Biochemist: How does a nanobody grip a site made mostly of strands, where greasy side chains lie among charges that are costly to take out of water? The target is a DUF4288 domain-containing protein from Pseudomonadota.

Its sequence is: MPLEQHIYEFSLYNSEVRDLIQAGERHNQLDDGWADQRYIQVRAQDEAKAKTEIERRYPERKGYVYSSVIKFDD

The starting nanobody is: EVQLAESGGGLVEPGGSLRLSCAASGRTSGISLMGWGRQAPGKQRELVATIKRDGSTLYVDSVKGRFTISRDNAKNTVYLQMNSLKPEDTAVYYCNAASMVAPNEYTRSWGQGTQVTVSS

Predicted starting complex, target first:
């Protein structure tokens, strides 16, 4: 039986990149675009599962700051 | 560089309708998604609806069934038909264009916005 899934879109930025760009410098590993919000879509059964998946890829301990999440049906 | 120009906002009574338009110009070839977001006073900007190049759409729950997004690829224009408007729909509505930078990862360019006010 297929489980119902939804699209969750997280907005996040990287605070280390943002601080460096604001000081006129560049991050040595991440591109400058991470100073601004990026929008990442995750397909999951619920928000908690979506959050677990995205945090593995963009962990808060590495400077990623999560600003919002939006659920899209379909 | 993409330039986005919104129009169609205004004041409308509850239950009324408005149609928003947004024309994209400039370097539009990298745009994979277009859409609308909104920002109410004191709140963060939220996405409302998106439409892909192939015409497929996504909506947030609060507008599903009331709003319809559509796209004219020949004119690089996206529309938002807003029906059954409620006072909670009051916000500045922003057009956006999204370019994919990785699988399921987008950057978005935003327009300057058009005010929609739903009030008696």

Structural biologist: The structures and binding effects, however believable, are computed rather than measured. Numbering runs sequentially along each chain, without an antibody scheme.

Biochemist: What happens to binding with phenylalanine in place of the binder's Leu58, in CDR2, and alanine in place of Thr107, in CDR3?

Structural biologist: The starting nanobody has no reliable placement on the target, so I can't assign contacts to its residues. Predicted binding gets weaker, and the start remains the parent sequence.

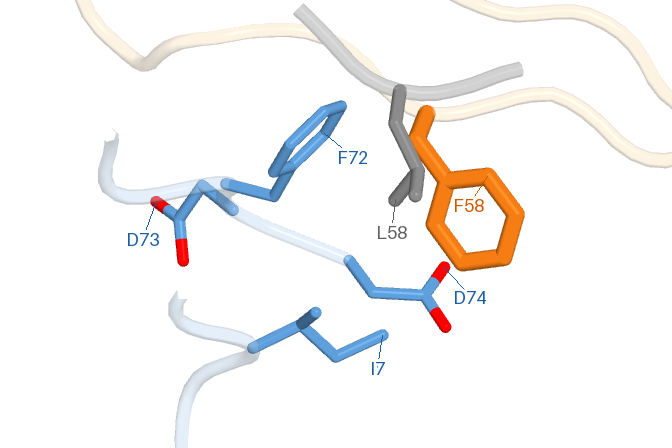
Phenylalanine in place of Leu58, with the old side chain gray, the new one orange, and target Ile7, Phe72, Asp73 and Asp74 blue. Throughout, dashed lines are the polar contacts of just the one model drawn; a bond that most other predictions lack is treated as absent in the text.

Biochemist: Do serine in place of Glu105 and methionine in place of Tyr106, both in CDR3, make the binder less effective?

Structural biologist: Yes, less effective in the prediction, with no dependable pose to explain why.

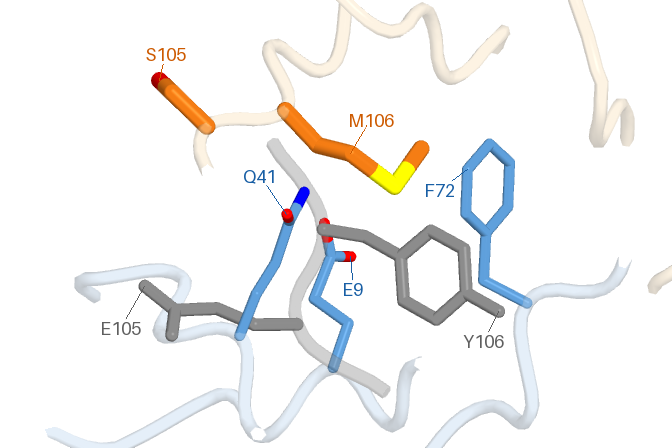
Serine and methionine in place of Glu105 and Tyr106, with target Glu9, Gln41 and Phe72, the old binder overlaid on the new pose.

Biochemist: With glycine in place of CDR3's Asn104, would it hold more firmly?

Structural biologist: No, it is expected to hold about as firmly as before. Its placement stays uncertain, and the mutation isn't kept.

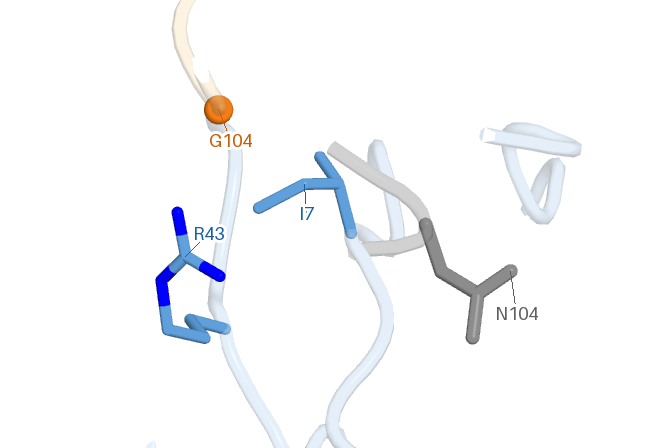
Glycine in place of Asn104, with target Ile7 and Arg43, the old binder overlaid on the new pose.

Biochemist: What happens with glutamate in place of Arg108, in CDR3?

Structural biologist: Computed binding weakens. The charge is reversed, but without a settled pose I can't name a partner affected.

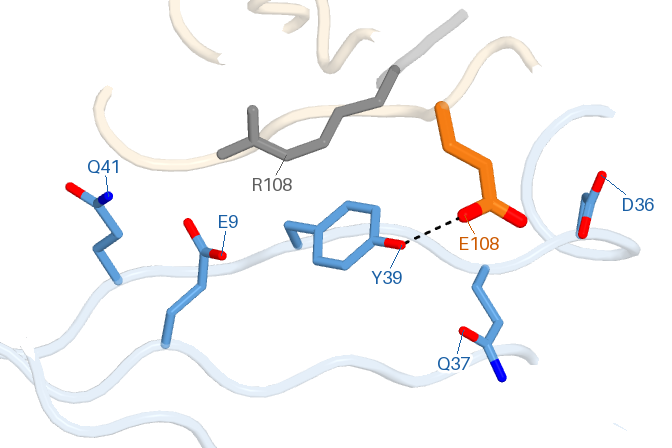
Glutamate in place of Arg108, with target Glu9, Asp36 and Tyr39.

Biochemist: Do leucine in place of Glu105 and lysine in place of Tyr106 impair binding?

Structural biologist: Yes, as modelled. Again, no trustworthy interface supplies a reason.

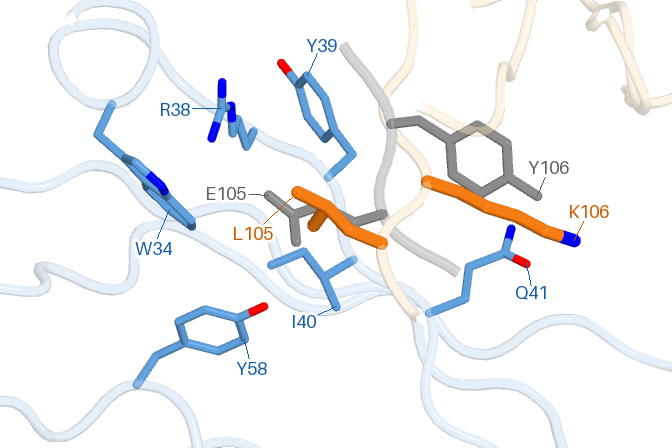
Leucine and lysine in place of Glu105 and Tyr106, with target Arg38, Tyr39, Ile40 and Gln41.

Biochemist: Would glutamate in place of Tyr106, alone, give a firmer hold?

Structural biologist: No, a looser one is predicted. The ring may be useful or the acid unwelcome, but the pose is unresolved.

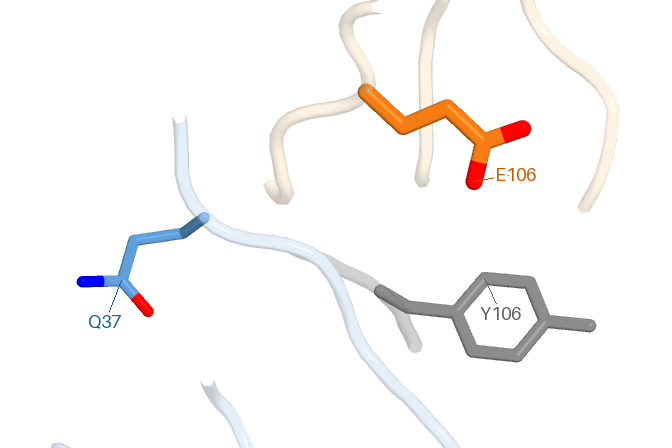
Glutamate in place of Tyr106, with target Gln37, the old binder overlaid on the new pose.

Biochemist: What about glutamate in place of CDR3's Pro103, with glycine in place of Asn104?

Structural biologist: Predicted binding falls, still without a clear pose. The pair might make the loop too flexible.

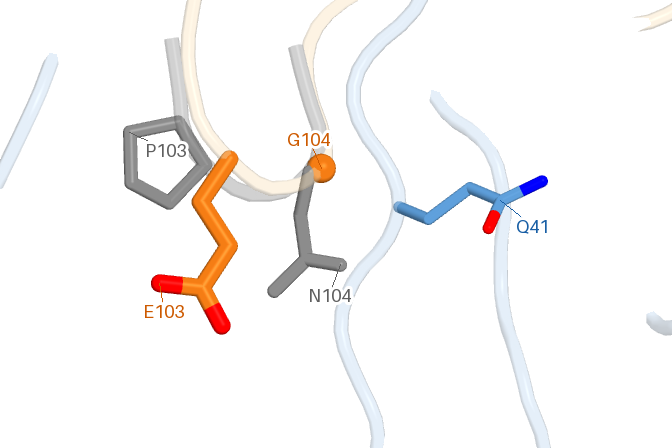
Glutamate and glycine in place of Pro103 and Asn104, with target Gln41.

Biochemist: Does alanine in place of Thr57, in CDR2, make the binder less effective?

Structural biologist: No, it is predicted to be more effective, and this variant becomes the parent sequence. The nanobody now has a defined pose, yet Ala57 makes no consistent target contact. The benefit may be indirect, with a smaller side chain letting its neighbours settle against the target.

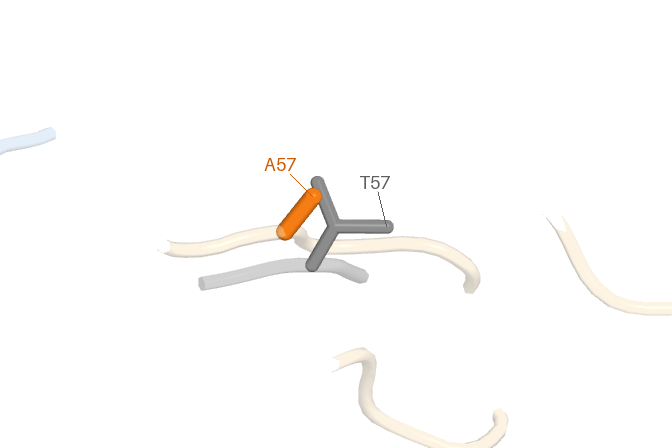
Alanine in place of Thr57, with no target residue close enough to draw.

Biochemist: Would tyrosine in place of Glu105 and tryptophan in place of Tyr106 tighten the hold?

Structural biologist: Glu105 lies against target Arg38 and Ile40, forming a salt bridge with that arginine and a hydrogen bond to target Tyr58. Tyr106 pairs its backbone with target Tyr39 and rests on target Gln41. The variant is predicted to hold far less firmly, and its pose becomes uncertain. Lost charge pairing or added bulk could be responsible.

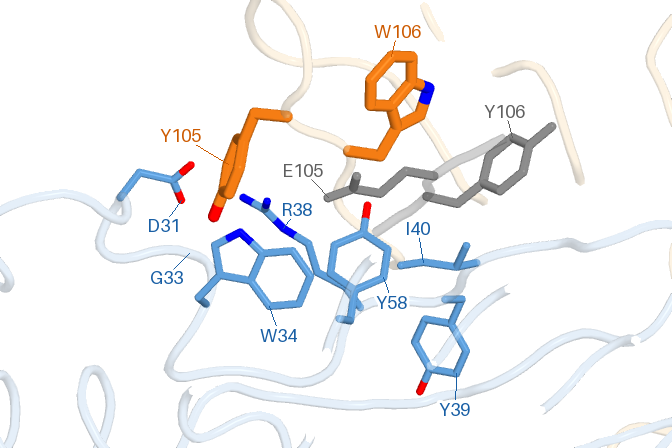
Tyrosine and tryptophan in place of Glu105 and Tyr106, overlaid on the earlier pose, with target Trp34, Arg38, Tyr39, Ile40 and Tyr58.

Biochemist: What happens with lysine in place of Leu58 and glycine in place of Asn104?

Structural biologist: Leu58 nestles against target Ile7, Phe72 and Asp74, while Asn104 touches target Gln41 and shares a backbone hydrogen bond with it. Modelled binding gets much weaker, and no reliable pose remains. Lysine's charge probably suits leucine's largely greasy patch poorly, though the mutations aren't separated here.

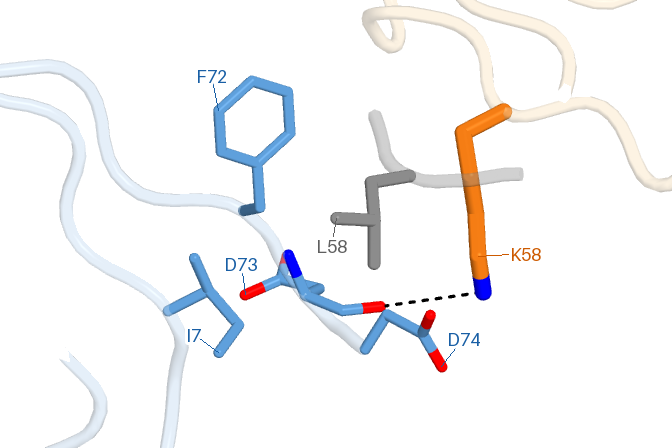
Lysine in place of Leu58, with target Ile7, Phe72, Asp73 and Asp74.

Biochemist: Do asparagine in place of Leu58 and aspartate in place of Tyr59 make it less effective?

Structural biologist: Leu58 covers that patch, and its CDR2 neighbour Tyr59 hydrogen-bonds to target Asp73, backbone to backbone. Yes, the prediction is less effective binding, with no dependable placement. Asparagine may cover the patch poorly, and aspartate may be repelled by the target's acidic end.

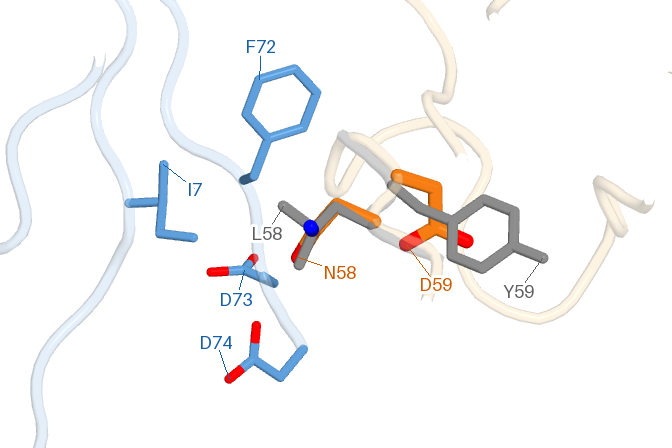
Asparagine and aspartate in place of Leu58 and Tyr59, overlaid on the earlier pose, with target Ile7, Phe72, Asp73 and Asp74.

Biochemist: With glutamate in place of Met100 and aspartate in place of Glu105, both in CDR3, would it hold more firmly?

Structural biologist: Met100 has no lasting target contact, while Glu105 engages target Arg38, Ile40 and Tyr58. Yes, far more firmly in the prediction, and both mutations enter the parent sequence. Asp105 keeps the salt bridge and the Ile40 contact but lacks the bond to Tyr58, and neither it nor binder Val101 now packs against Arg38. Glu100 finds no regular partner. The shorter acid may seat the loop better, but the contacts don't explain the gain, and neither mutation can take sole credit.

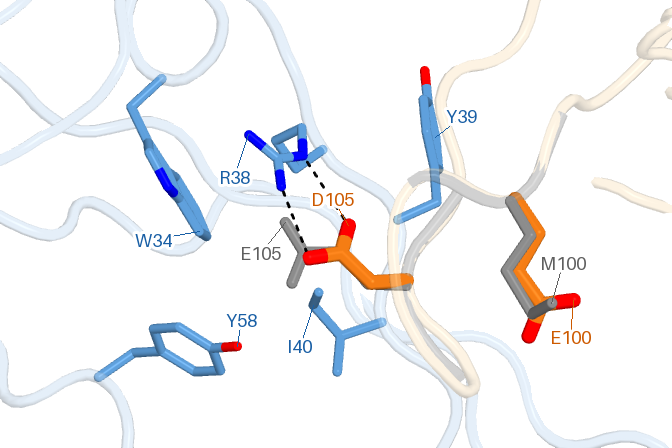
Glutamate and aspartate in place of Met100 and Glu105, with target Arg38, Ile40 and Tyr58.

Biochemist: What does threonine in place of Arg108 do to binding?

Structural biologist: Arg108 forms a salt bridge with target Glu9 and leans on target Tyr39. Predicted binding drops sharply, and the pose is no longer clear. Threonine presumably lacks both the reach and the charge for that job.

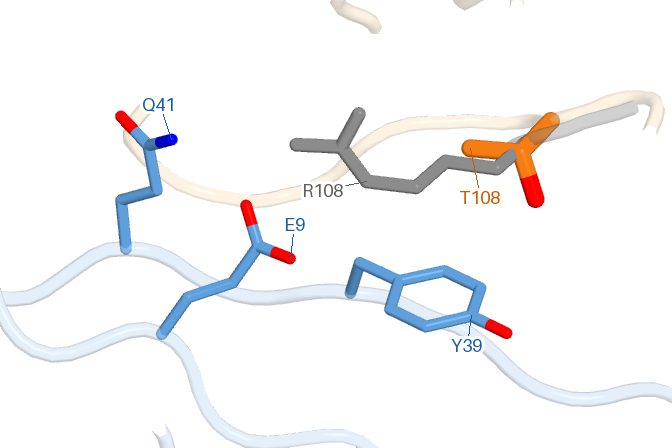
Threonine in place of Arg108, overlaid on the earlier pose, with target Glu9, Tyr39 and Gln41.

Biochemist: Do arginine in place of Leu58 and glycine in place of Tyr59 weaken the binder?

Structural biologist: Leu58 meets target Ile7, Phe72 and Asp74, and Tyr59 pairs with target Asp73. Yes, computed binding is weaker. Arg58 makes a salt bridge with Asp74, and binder Leu47 gains contact with target Ile70, but leucine's packing and the backbone bond at 59 disappear. The gains apparently don't cover the losses.

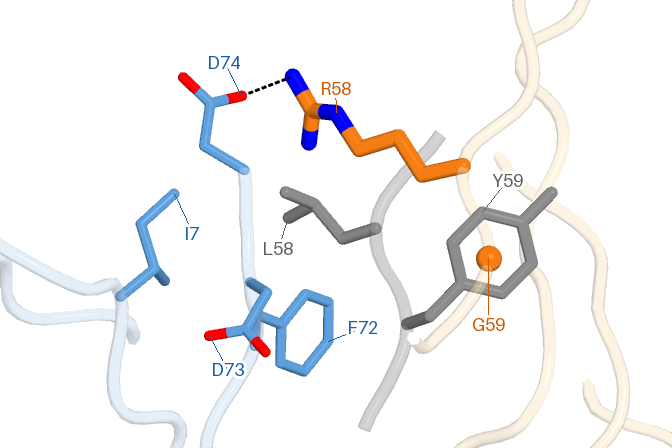
Arginine and glycine in place of Leu58 and Tyr59, with target Ile7, Phe72, Asp73 and Asp74.

Biochemist: Would glycine in place of Ala98 and threonine in place of Ser99 give a firmer hold?

Structural biologist: Neither of these CDR3 residues touches the target consistently. Yes, a firmer hold is predicted, and this becomes the parent sequence. The new residues make no stable contact either, but two framework residues gain hydrogen bonds: Lys64 to the backbone of target Asp73, and Trp110 to target Tyr39. Together the mutations may adjust how the nanobody sits.

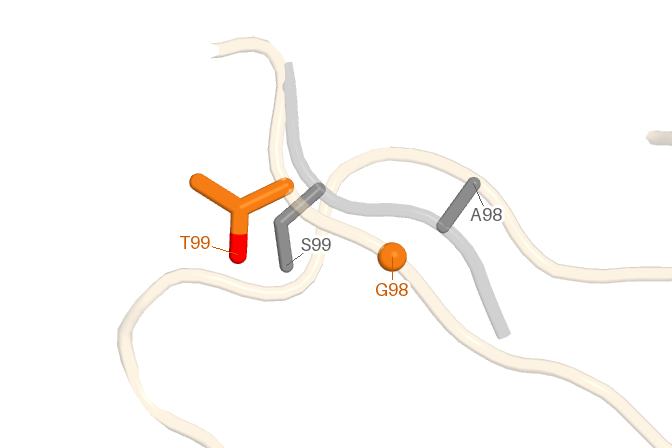
Glycine and threonine in place of Ala98 and Ser99, with no target residue close enough to draw.

Biochemist: What happens with aspartate in place of Ser32, in CDR1, and glycine in place of Asn104?

Structural biologist: Ser32 has no regular target partner, while Asn104 touches and hydrogen-bonds to target Gln41. Predicted binding is roughly unchanged, so the parent sequence stays. Asp32 is likewise unengaged, and Gly104 loses the packing but keeps the backbone bond, suggesting that the backbone matters more there.

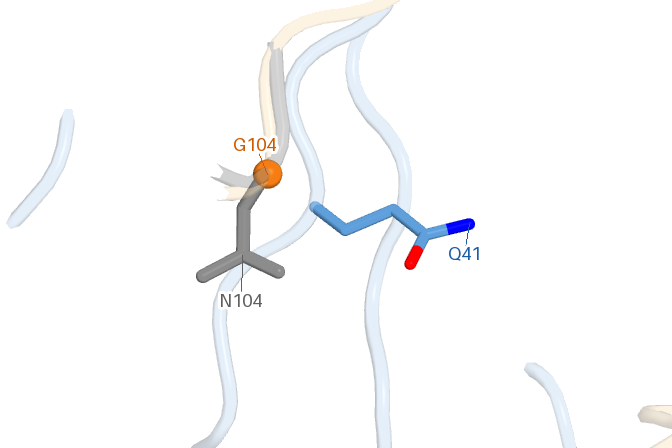
Glycine in place of Asn104, with target Gln41.

Biochemist: Does histidine in place of Leu58 make the binder less effective?

Structural biologist: Leu58 still sits against target Ile7, Phe72 and Asp74. Yes, far less effective, as modelled. His58 touches Ile7 and Phe72 and hydrogen-bonds to Asp74, while binder Lys64 loses its bond to the backbone of target Asp73. A flat, polar ring probably fits less well than leucine and may shift the neighbouring framework.

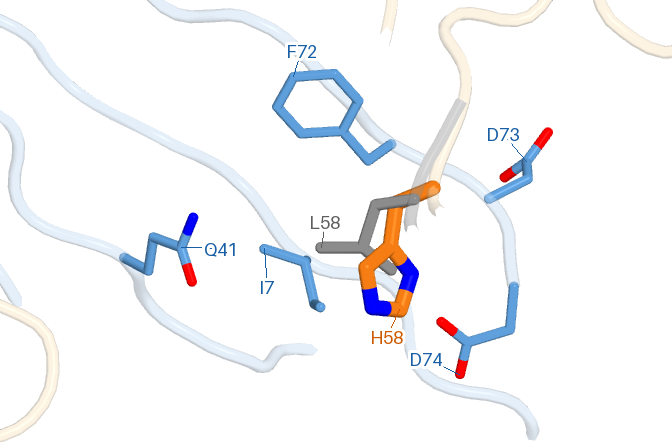
Histidine in place of Leu58, with target Ile7, Phe72, Asp73 and Asp74.

Biochemist: Which design comes out best overall?

Structural biologist: The one carrying Ala57, Gly98, Thr99, Glu100 and Asp105. It is predicted to bind far better than the start, with a confidently modelled interface.

Its sequence is: EVQLAESGGGLVEPGGSLRLSCAASGRTSGISLMGWGRQAPGKQRELVATIKRDGSALYVDSVKGRFTISRDNAKNTVYLQMNSLKPEDTAVYYCNAGTEVAPNDYTRSWGQGTQVTVSS

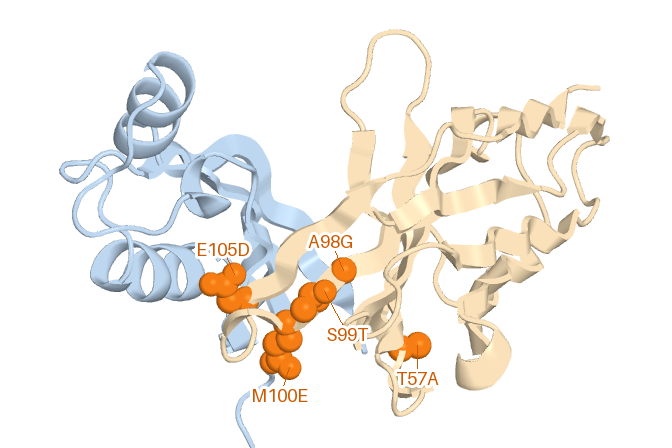
The whole final complex, with the target pale blue, the binder pale orange, and side chains that differ from the start as orange spheres.

Biochemist: So what does this target want from a binder?

Structural biologist: The predictions favor two anchoring regions. In one, binder Leu47, Thr50, Leu58 and Val60 gather around target Phe72, while Tyr59 and Lys64 hydrogen-bond to the backbone of the target's acidic end. Position 58 seems to want an aliphatic side chain, since every variant with an aromatic, polar or positive replacement fares worse, although only histidine appears alone.

In the other, binder positions 104 and 106 pair their backbones with target Gln41 and Tyr39, alongside two salt bridges: Asp105 to target Arg38, and Arg108 to target Glu9. The predictions favor keeping an acid at 105, tyrosine at 106 and arginine at 108, while 104 can tolerate glycine. Away from the contacts, they favor alanine at 57, the Gly98 and Thr99 pair, and Glu100 in company with Asp105. They disfavor removing either salt bridge, or trading leucine's fit at 58 for a polar contact with target Asp74.